# Tuning an antibody Fv against a carrier domain-containing protein

The target was a carrier domain-containing protein from Anaerobiospirillum thomasii: MEIKNFISFLEDFLRSFCDDESIKLDENTTLSELPEWSSMALVSSLTTIQSNFNVVADLDKVYSAITVGDLYKAFQ

Starting Fv, numbered sequentially along each chain: VH: EVQLVESGGGLVQPGGSLRLSCAASGFTISDYFMHWVRQAPGKGLEWVASILVVLGITSYADSVKGRFTISADTSKNTAYLQMNSLRAEDTAVYYCARDWSPYYPVGGFYYWGQGTLVTVSS VL: DIQMTQSPSSLSASVGDRVTITCRASQSIGKQLAWYQQKPGKAPKLLIYSATKLQSGVPSRFSGSRSGTDFTLTISSLQPEDFATYYCQQLYDLPLTFGQGTKVEIK

Backbone model:
Amino acid sequence: MEIKNFISFLEDFLRSFCDDESIKLDENTTLSELPEWSSMALVSSLTTIQSNFNVVADLDKVYSAITVGDLYKAFQ
Amino acid sequence: EVQLVESGGGLVQPGGSLRLSCAASGFTISDYFMHWVRQAPGKGLEWVASILVVLGITSYADSVKGRFTISADTSKNTAYLQMNSLRAEDTAVYYCARDWSPYYPVGGFYYWGQGTLVTVSS
Amino acid sequence: DIQMTQSPSSLSASVGDRVTITCRASQSIGKQLAWYQQKPGKAPKLLIYSATKLQSGVPSRFSGSRSGTDFTLTISSLQPEDFATYYCQQLYDLPLTFGQGTKVEIK
């Protein structure tokens, strides 16, 4: 899974989840500063990312992630 | 064709235990959030617990933390609510429910079971 | 936890009336709000999801709207089958809290 494809996918997911096409992400974006980054957004994105990229999330790394880049590193 | 059927309710004394079952058909529970929602007689709806089966992620209302455990058995396509240290205030109809889809923004609980009554009384 | 404050707790109305029920979230929840109808002895029925979207098979007299953290369920012309209790629910953060309910009674 390439980081640019991950970021593009998460961006599209959040735009749909939030109904907001203006959302932009990069690897340095702080997750907690996203107004739509809720526990439901988090857990819904995990299942969607795992299915789309055929990867498995490391939940310890997911829950400790601060940035989008950190979240990317939680998948293998 | 989706169907949820709760069972396991009944009369139990305070401090007792019950295990509720939610048998699912028409879909595979591993792909979804499964929820328990309760309603005390004459009262409103209270969310109790959820499990996202594929990730094993669980969450509980503060009122039941440490006493109730949500789980799933994918081979039986069934979700469970183990209720320990029951109190009179746990008396309610217990519903299981499925979320709309984990792959699209949450749309609410579209499928519900018929409910099972739990009565906690001396 | 996100508190959902629903009002009124009950109302009396006649067939044909326009009915409005409100729900306020204690913080921003975006559009992650659902409305349910419940009749005695039955499980809740989903009416509105994503704050404004009508669930398939629900009559068009039901509508949902949002203004910031204030959400409204409107029944444009109340029918006999609409006398029920209505609940909102936020689906933004766990725990997935409900409003206290609004009982719509025949006048």

All structures and binding effects were computed rather than measured, and may be mistaken.

## 1. Light Tyr92 to Lys

Light Tyr92, in CDR-L3, lay against target Ser38 and hydrogen-bonded to the Pro35 backbone, while its own backbone bonded to Ser38 and Met40. The Lys variant's predicted grip on the target was looser than before. It could not be placed reliably, leaving the cause unclear, and the starting design remained the parent.

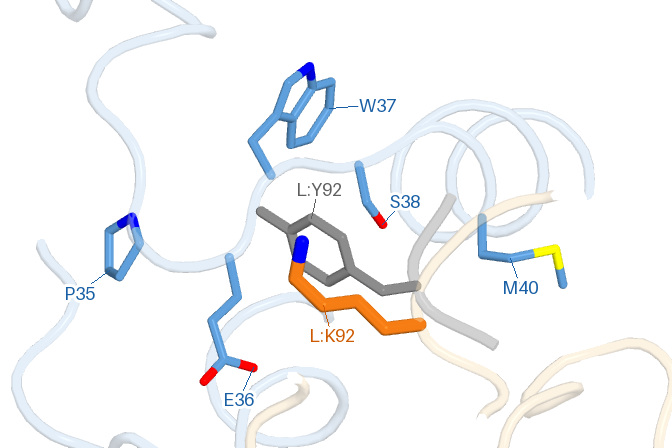
Light Tyr92 to Lys near target Pro35, Ser38 and Met40, with the old side chain gray, the new one orange and target residues blue. Each close-up shows one of several predicted models, with close polar atoms joined by dashes; a bond that most other predictions lack is treated as absent in the text.

## 2. Light Leu94 to Phe

Light Leu94, also in CDR-L3, touched target Met40 and made a backbone hydrogen bond to Ser39. With Phe applied, predicted binding strengthened, and this variant became the parent. Phe kept both interactions and also rested on Ser39, so its broad ring probably covered this helix better. Heavy Leu52 gained target Val43, while light Leu96 lost Met40.

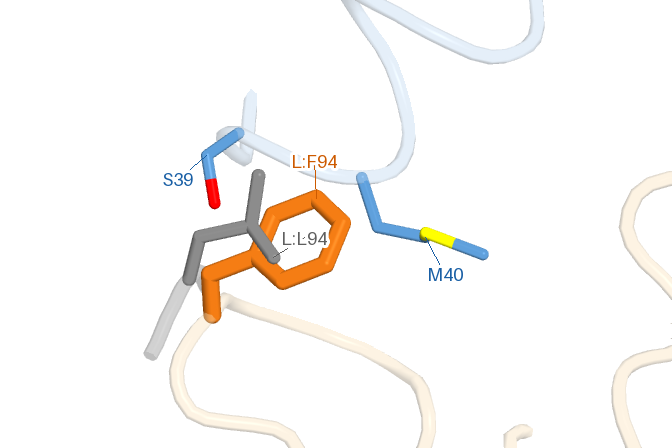
Light Leu94 to Phe beside target Ser39 and Met40.

## 3. Light Tyr92 to Lys

In the new parent, light Tyr92 lay against target Phe17 and Ser38 and hydrogen-bonded to Pro35 and Ser38. Against that parent, Lys was predicted to be far weaker and was discarded. Again, no dependable structure emerged to explain the loss.

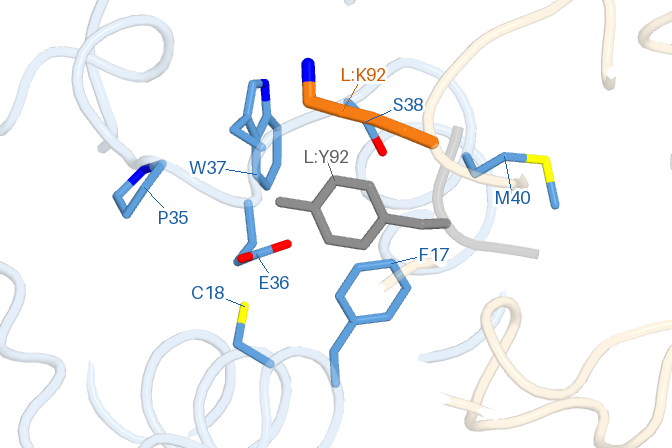
Light Tyr92 to Lys near target Phe17, Pro35 and Ser38.

## 4. Heavy Val54 to Thr and heavy Tyr103 to Trp

Heavy Val54, in CDR-H2, grazed target Thr47, and heavy Tyr103, in CDR-H3, rested on Ser51. For the Thr and Trp variant, expected binding fell far below the parent's, and the pair was dropped. Its position on the target was uncertain, and neither mutation could be blamed individually.

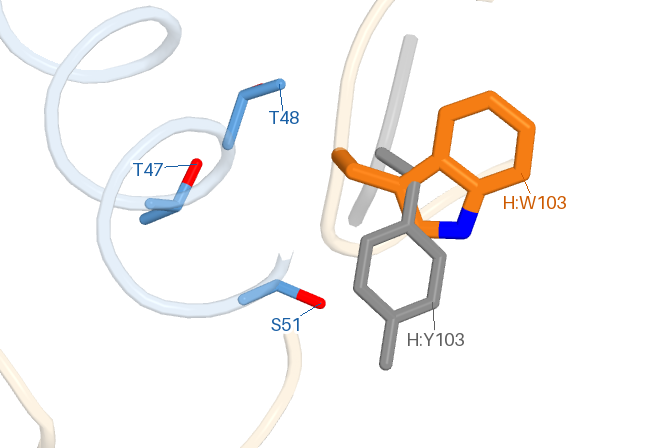
Heavy Tyr103 to Trp near target Thr47, Thr48 and Ser51.

## 5. Heavy Phe33 to Leu and light Gly30 to Ala

Heavy Phe33, in CDR-H1, sat on target Met40 and Val43, while light Gly30, in CDR-L1, only brushed Cys18. Once Leu and Ala were introduced, the modelled interaction was strengthened, and both were carried forward.

Leu retained the same hydrophobic partners, and Ala settled against Cys18. Target Val43 gained light Phe94 as a neighbor and lost heavy Ile57. A smaller residue at heavy 33 may have made room, or the added methyl may have filled a gap, but the effects were not separated.

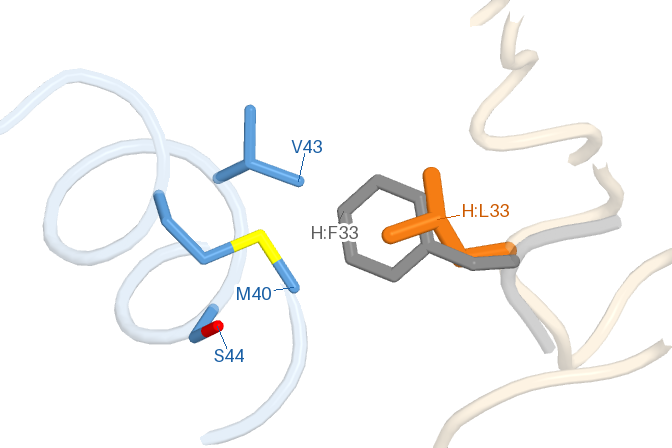
Heavy Phe33 to Leu beside target Met40, Val43 and Ser44.

## 6. Light Tyr92 to His and light Leu96 to Gln

Light Tyr92 touched target Phe17 and Ser38, and light Leu96, in CDR-L3, skimmed Met40. With His and Gln engineered in, the Fv was predicted to be a far looser partner, so the parent stood.

His kept Phe17 and the backbone bond to Ser38 but no longer packed against that serine. Gln remained marginal to Met40, and heavy Leu52 lost Val43. Reduced packing or a polar amide beside methionine could have been responsible.

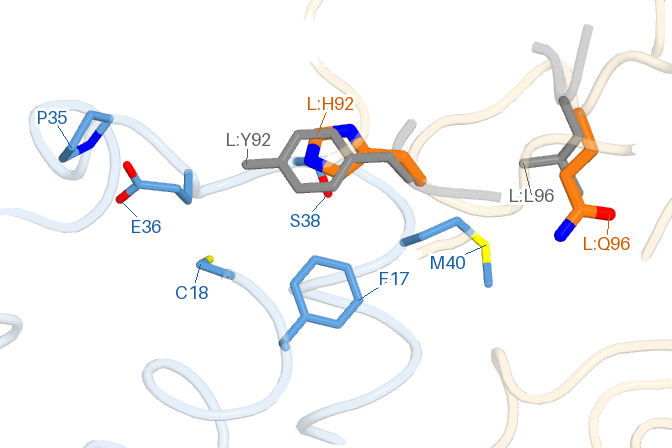
Light Tyr92 to His and Leu96 to Gln near target Phe17, Ser38 and Met40.

## 7. Light Asp93 to Leu and light Phe94 to Trp

Light Asp93, in CDR-L3, touched target Ser38 and hydrogen-bonded to the backbone and side chain of Ser39. Light Phe94 covered Ser39, Met40 and Val43. The Leu and Trp variant's computed grip was far looser, and it was set aside.

Trp preserved the contacts of Phe, but Leu could not hydrogen-bond like Asp, and heavy Leu33 lost Met40. A carboxylate suits the exposed NH groups at a helix start such as Ser39, so its removal was a plausible cause, although the bulk of Trp may have contributed.

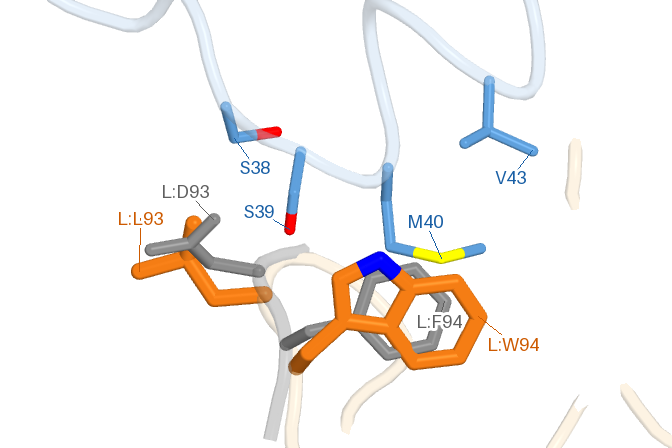
Light Asp93 to Leu and Phe94 to Trp beside target Ser38, Ser39, Met40 and Val43.

## 8. Heavy Val54 to Ser and heavy Val106 to Gln

Heavy Val54 had no lasting target contact, and heavy Val106, in CDR-H3, lightly touched Met40 and Ser44. When Ser and Gln were applied, predicted binding strengthened greatly, giving a new parent.

Ser hydrogen-bonded to target Gln50, whereas Gln found no stable partner. Heavy Tyr103 gained backbone bonds to Thr48 and Asn52 and packed against Asn52, while heavy Leu55 left Leu59. The new polar contacts probably helped, though this variant could not apportion the credit.

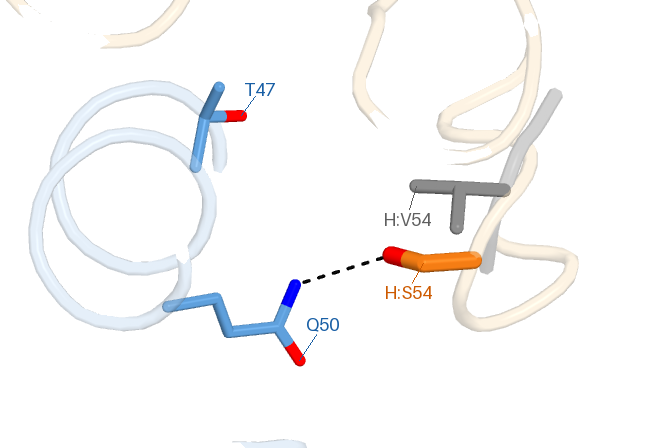
Heavy Val54 to Ser near target Thr47 and Gln50.

## 9. Heavy Ser54 to Ala and heavy Leu55 to Phe

Heavy Ser54 bonded to target Gln50, and its CDR-H2 neighbor Leu55 lay against Leu46, Gln50 and Ala57. Compared with the parent, the Ala and Phe variant was predicted to be far weaker and was not kept.

Ala lost the hydrogen bond, and Phe exchanged Ala57 for Leu59. Heavy Pro102 and Tyr103 lost Ser51 and Asn52, respectively, suggesting that the disturbance spread to CDR-H3.

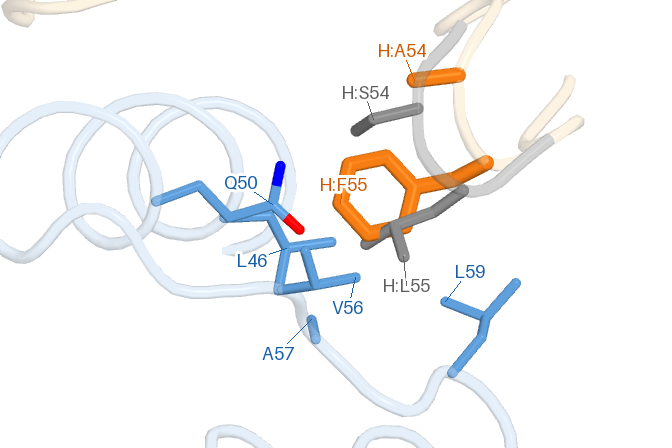
Heavy Ser54 to Ala and Leu55 to Phe near target Leu46, Gln50, Ala57 and Leu59.

## 10. Light Phe94 to Tyr

Light Phe94 still covered target Ser39, Met40 and Val43. For the Tyr variant, expected binding was on par with the parent's, and Phe was retained. Tyr lost Val43 but kept the other contacts, including the backbone bond to Ser39. The shared ring apparently mattered more than the hydroxyl.

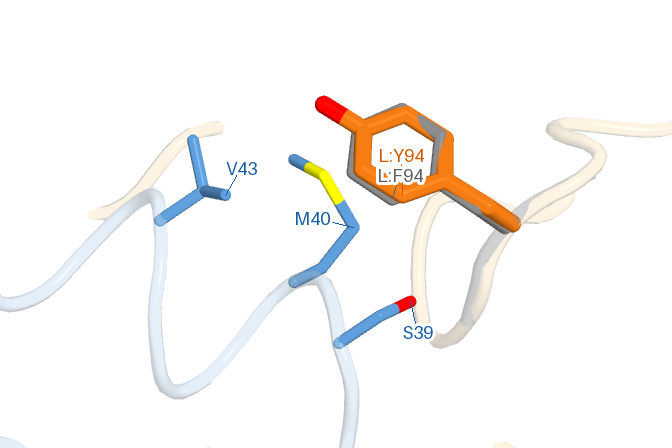
Light Phe94 to Tyr beside target Ser39, Met40 and Val43.

## 11. Light Phe94 to Thr

The same ring over target Ser39, Met40 and Val43 was next exchanged for a small polar side chain. Once Thr was introduced, the modelled interaction was undermined, and Phe stayed.

Thr added a hydrogen bond to Ser39 but lost the ring's packing. Heavy Leu33 also lost Met40, although heavy Gln106 reached Phe17. The extra bond apparently could not repay the lost hydrophobic cover.

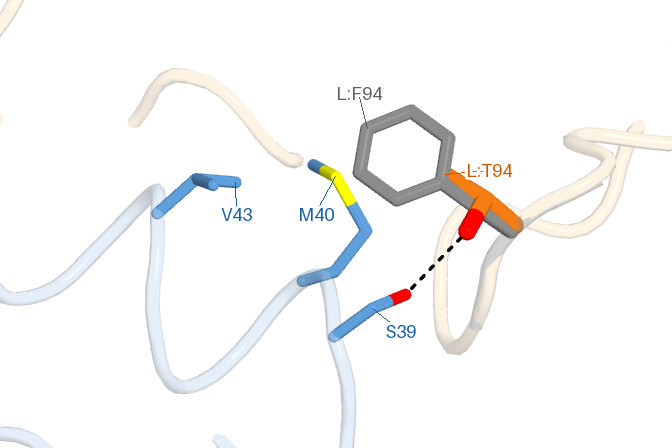
Light Phe94 to Thr beside target Ser39, Met40 and Val43.

## 12. Heavy Tyr103 to Asn

Heavy Tyr103 rested on target Ser51 and Asn52, with backbone bonds to Thr48 and Asn52. With Asn engineered in, the Fv was predicted to be an essentially unchanged partner, so Tyr remained.

Asn traded those contacts for a hydrogen bond to Ser51. Heavy Gln106 engaged Phe17, Met40 and Ser44, while light Leu96 lost Met40. Gains and losses may have cancelled.

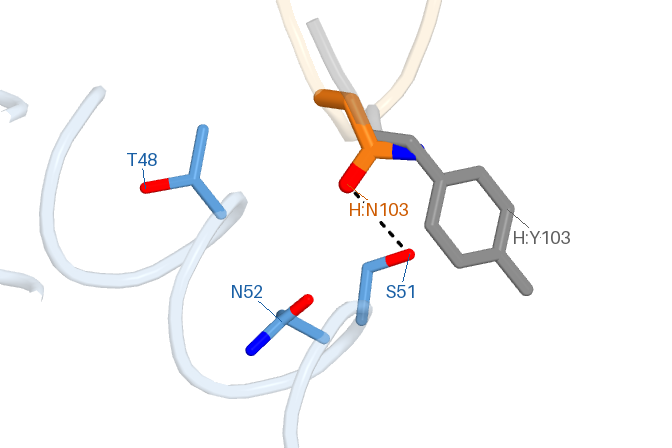
Heavy Tyr103 to Asn near target Thr48, Ser51 and Asn52.

## 13. Light Tyr92 to Lys

Light Tyr92 now touched target Phe17 and Ser38, with backbone bonds to Ser38 and Met40. The Lys variant's predicted grip was tighter than before, and it became the parent.

Lys preserved those contacts and formed a salt bridge with target Glu36. Heavy Pro105 gained Thr47 and heavy Gln106 gained Phe13 and Phe17, while heavy Tyr103 lost its bond to Asn52 and light Leu96 lost Met40. Since Lys had fared poorly in earlier parents, the intervening mutations may have settled the Fv where the charges could pair, or left the Tyr bond to Pro35, by now absent, no longer needed.

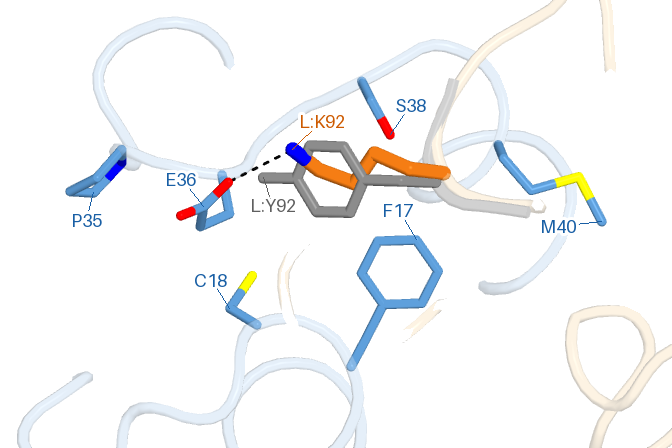
Light Tyr92 to Lys near target Phe17, Glu36, Ser38 and Met40.

## 14. Heavy Ser54 to Ala

Heavy Ser54 still hydrogen-bonded to target Gln50. When Ala alone was applied, predicted binding weakened, and Ser was kept. Ala scarcely reached Gln50, and heavy Gln106 lost a hydrogen bond to Ser44. Because only a hydroxyl had been removed, the result supported a role for its bond to Gln50.

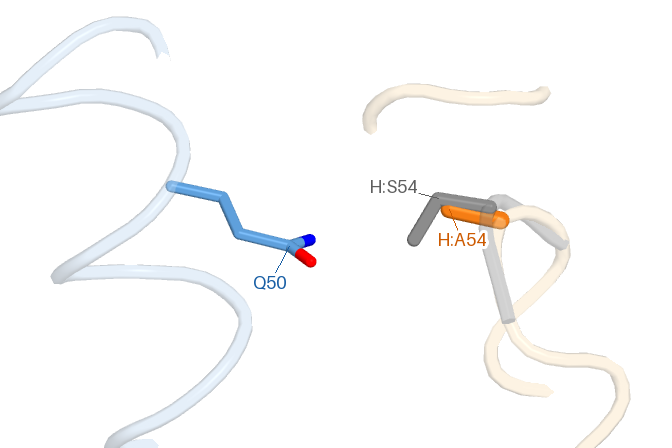
Heavy Ser54 to Ala beside target Gln50.

## 15. Heavy Ser54 to Phe

The serine bonded to target Gln50 was then replaced with a large ring. Against the parent, the Phe variant was predicted to be weaker and was discarded. Phe lay against Gln50 and Val56, but this packing apparently did not make up for the hydrogen bond.

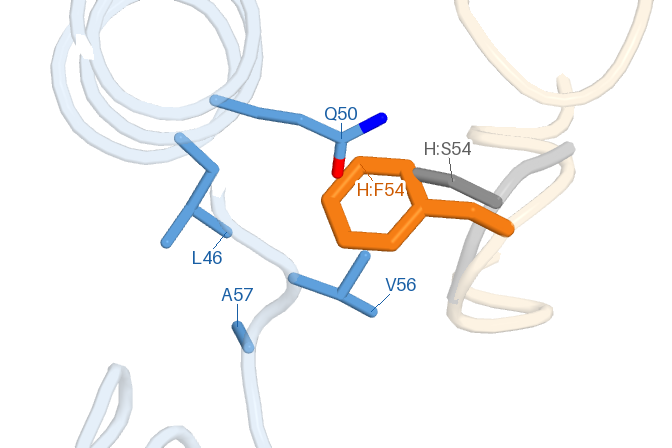
Heavy Ser54 to Phe near target Gln50 and Val56.

## The resulting design

The best design was variant 13: VH: EVQLVESGGGLVQPGGSLRLSCAASGFTISDYLMHWVRQAPGKGLEWVASILVSLGITSYADSVKGRFTISADTSKNTAYLQMNSLRAEDTAVYYCARDWSPYYPQGGFYYWGQGTLVTVSS VL: DIQMTQSPSSLSASVGDRVTITCRASQSIAKQLAWYQQKPGKAPKLLIYSATKLQSGVPSRFSGSRSGTDFTLTISSLQPEDFATYYCQQLKDFPLTFGQGTKVEIK

It carried heavy Leu33, Ser54 and Gln106 and light Ala30, Lys92 and Phe94. Its modelled interface was confident, and its predicted binding was far better than the starting design's.

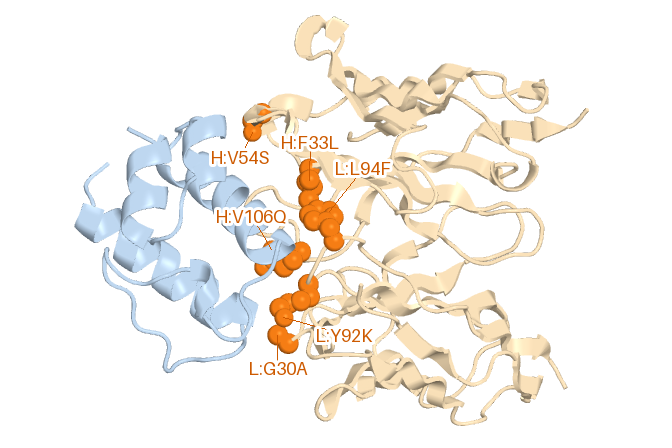
The final complex, with the target pale blue, the binder pale orange and side chains that differ from the start as orange spheres.

## What the target favored

The predictions favored hydrophobic cover over target Met40 and Val43, supplied by heavy Leu33 and an aromatic ring, Phe or Tyr, at light 94. Polar partners flanked this patch: light Asp93 at target Ser39, and a small hydroxyl at heavy 54 for Gln50. Lys at light 92 paired with Glu36, but was favored only after the other mutations were in place.

Heavy Gln106 spanned target Phe13, Phe17, Met40 and Ser44, and light Ala30 met Cys18, though neither mutation was tested alone. Heavy Leu52, Leu55 and Ile57 covered target Leu46, Ala57 and Leu59, and light Arg66 paired with Asp19. Heavy 103 accepted Tyr or Asn.

The predictions argued against Thr at light 94 and against Ala or Phe in place of heavy Ser54. Leu at light 93, Gln at light 96, His at light 92 and larger rings at light 94, heavy 55 and heavy 103 were also suspect, but each appeared only in a disfavored pair.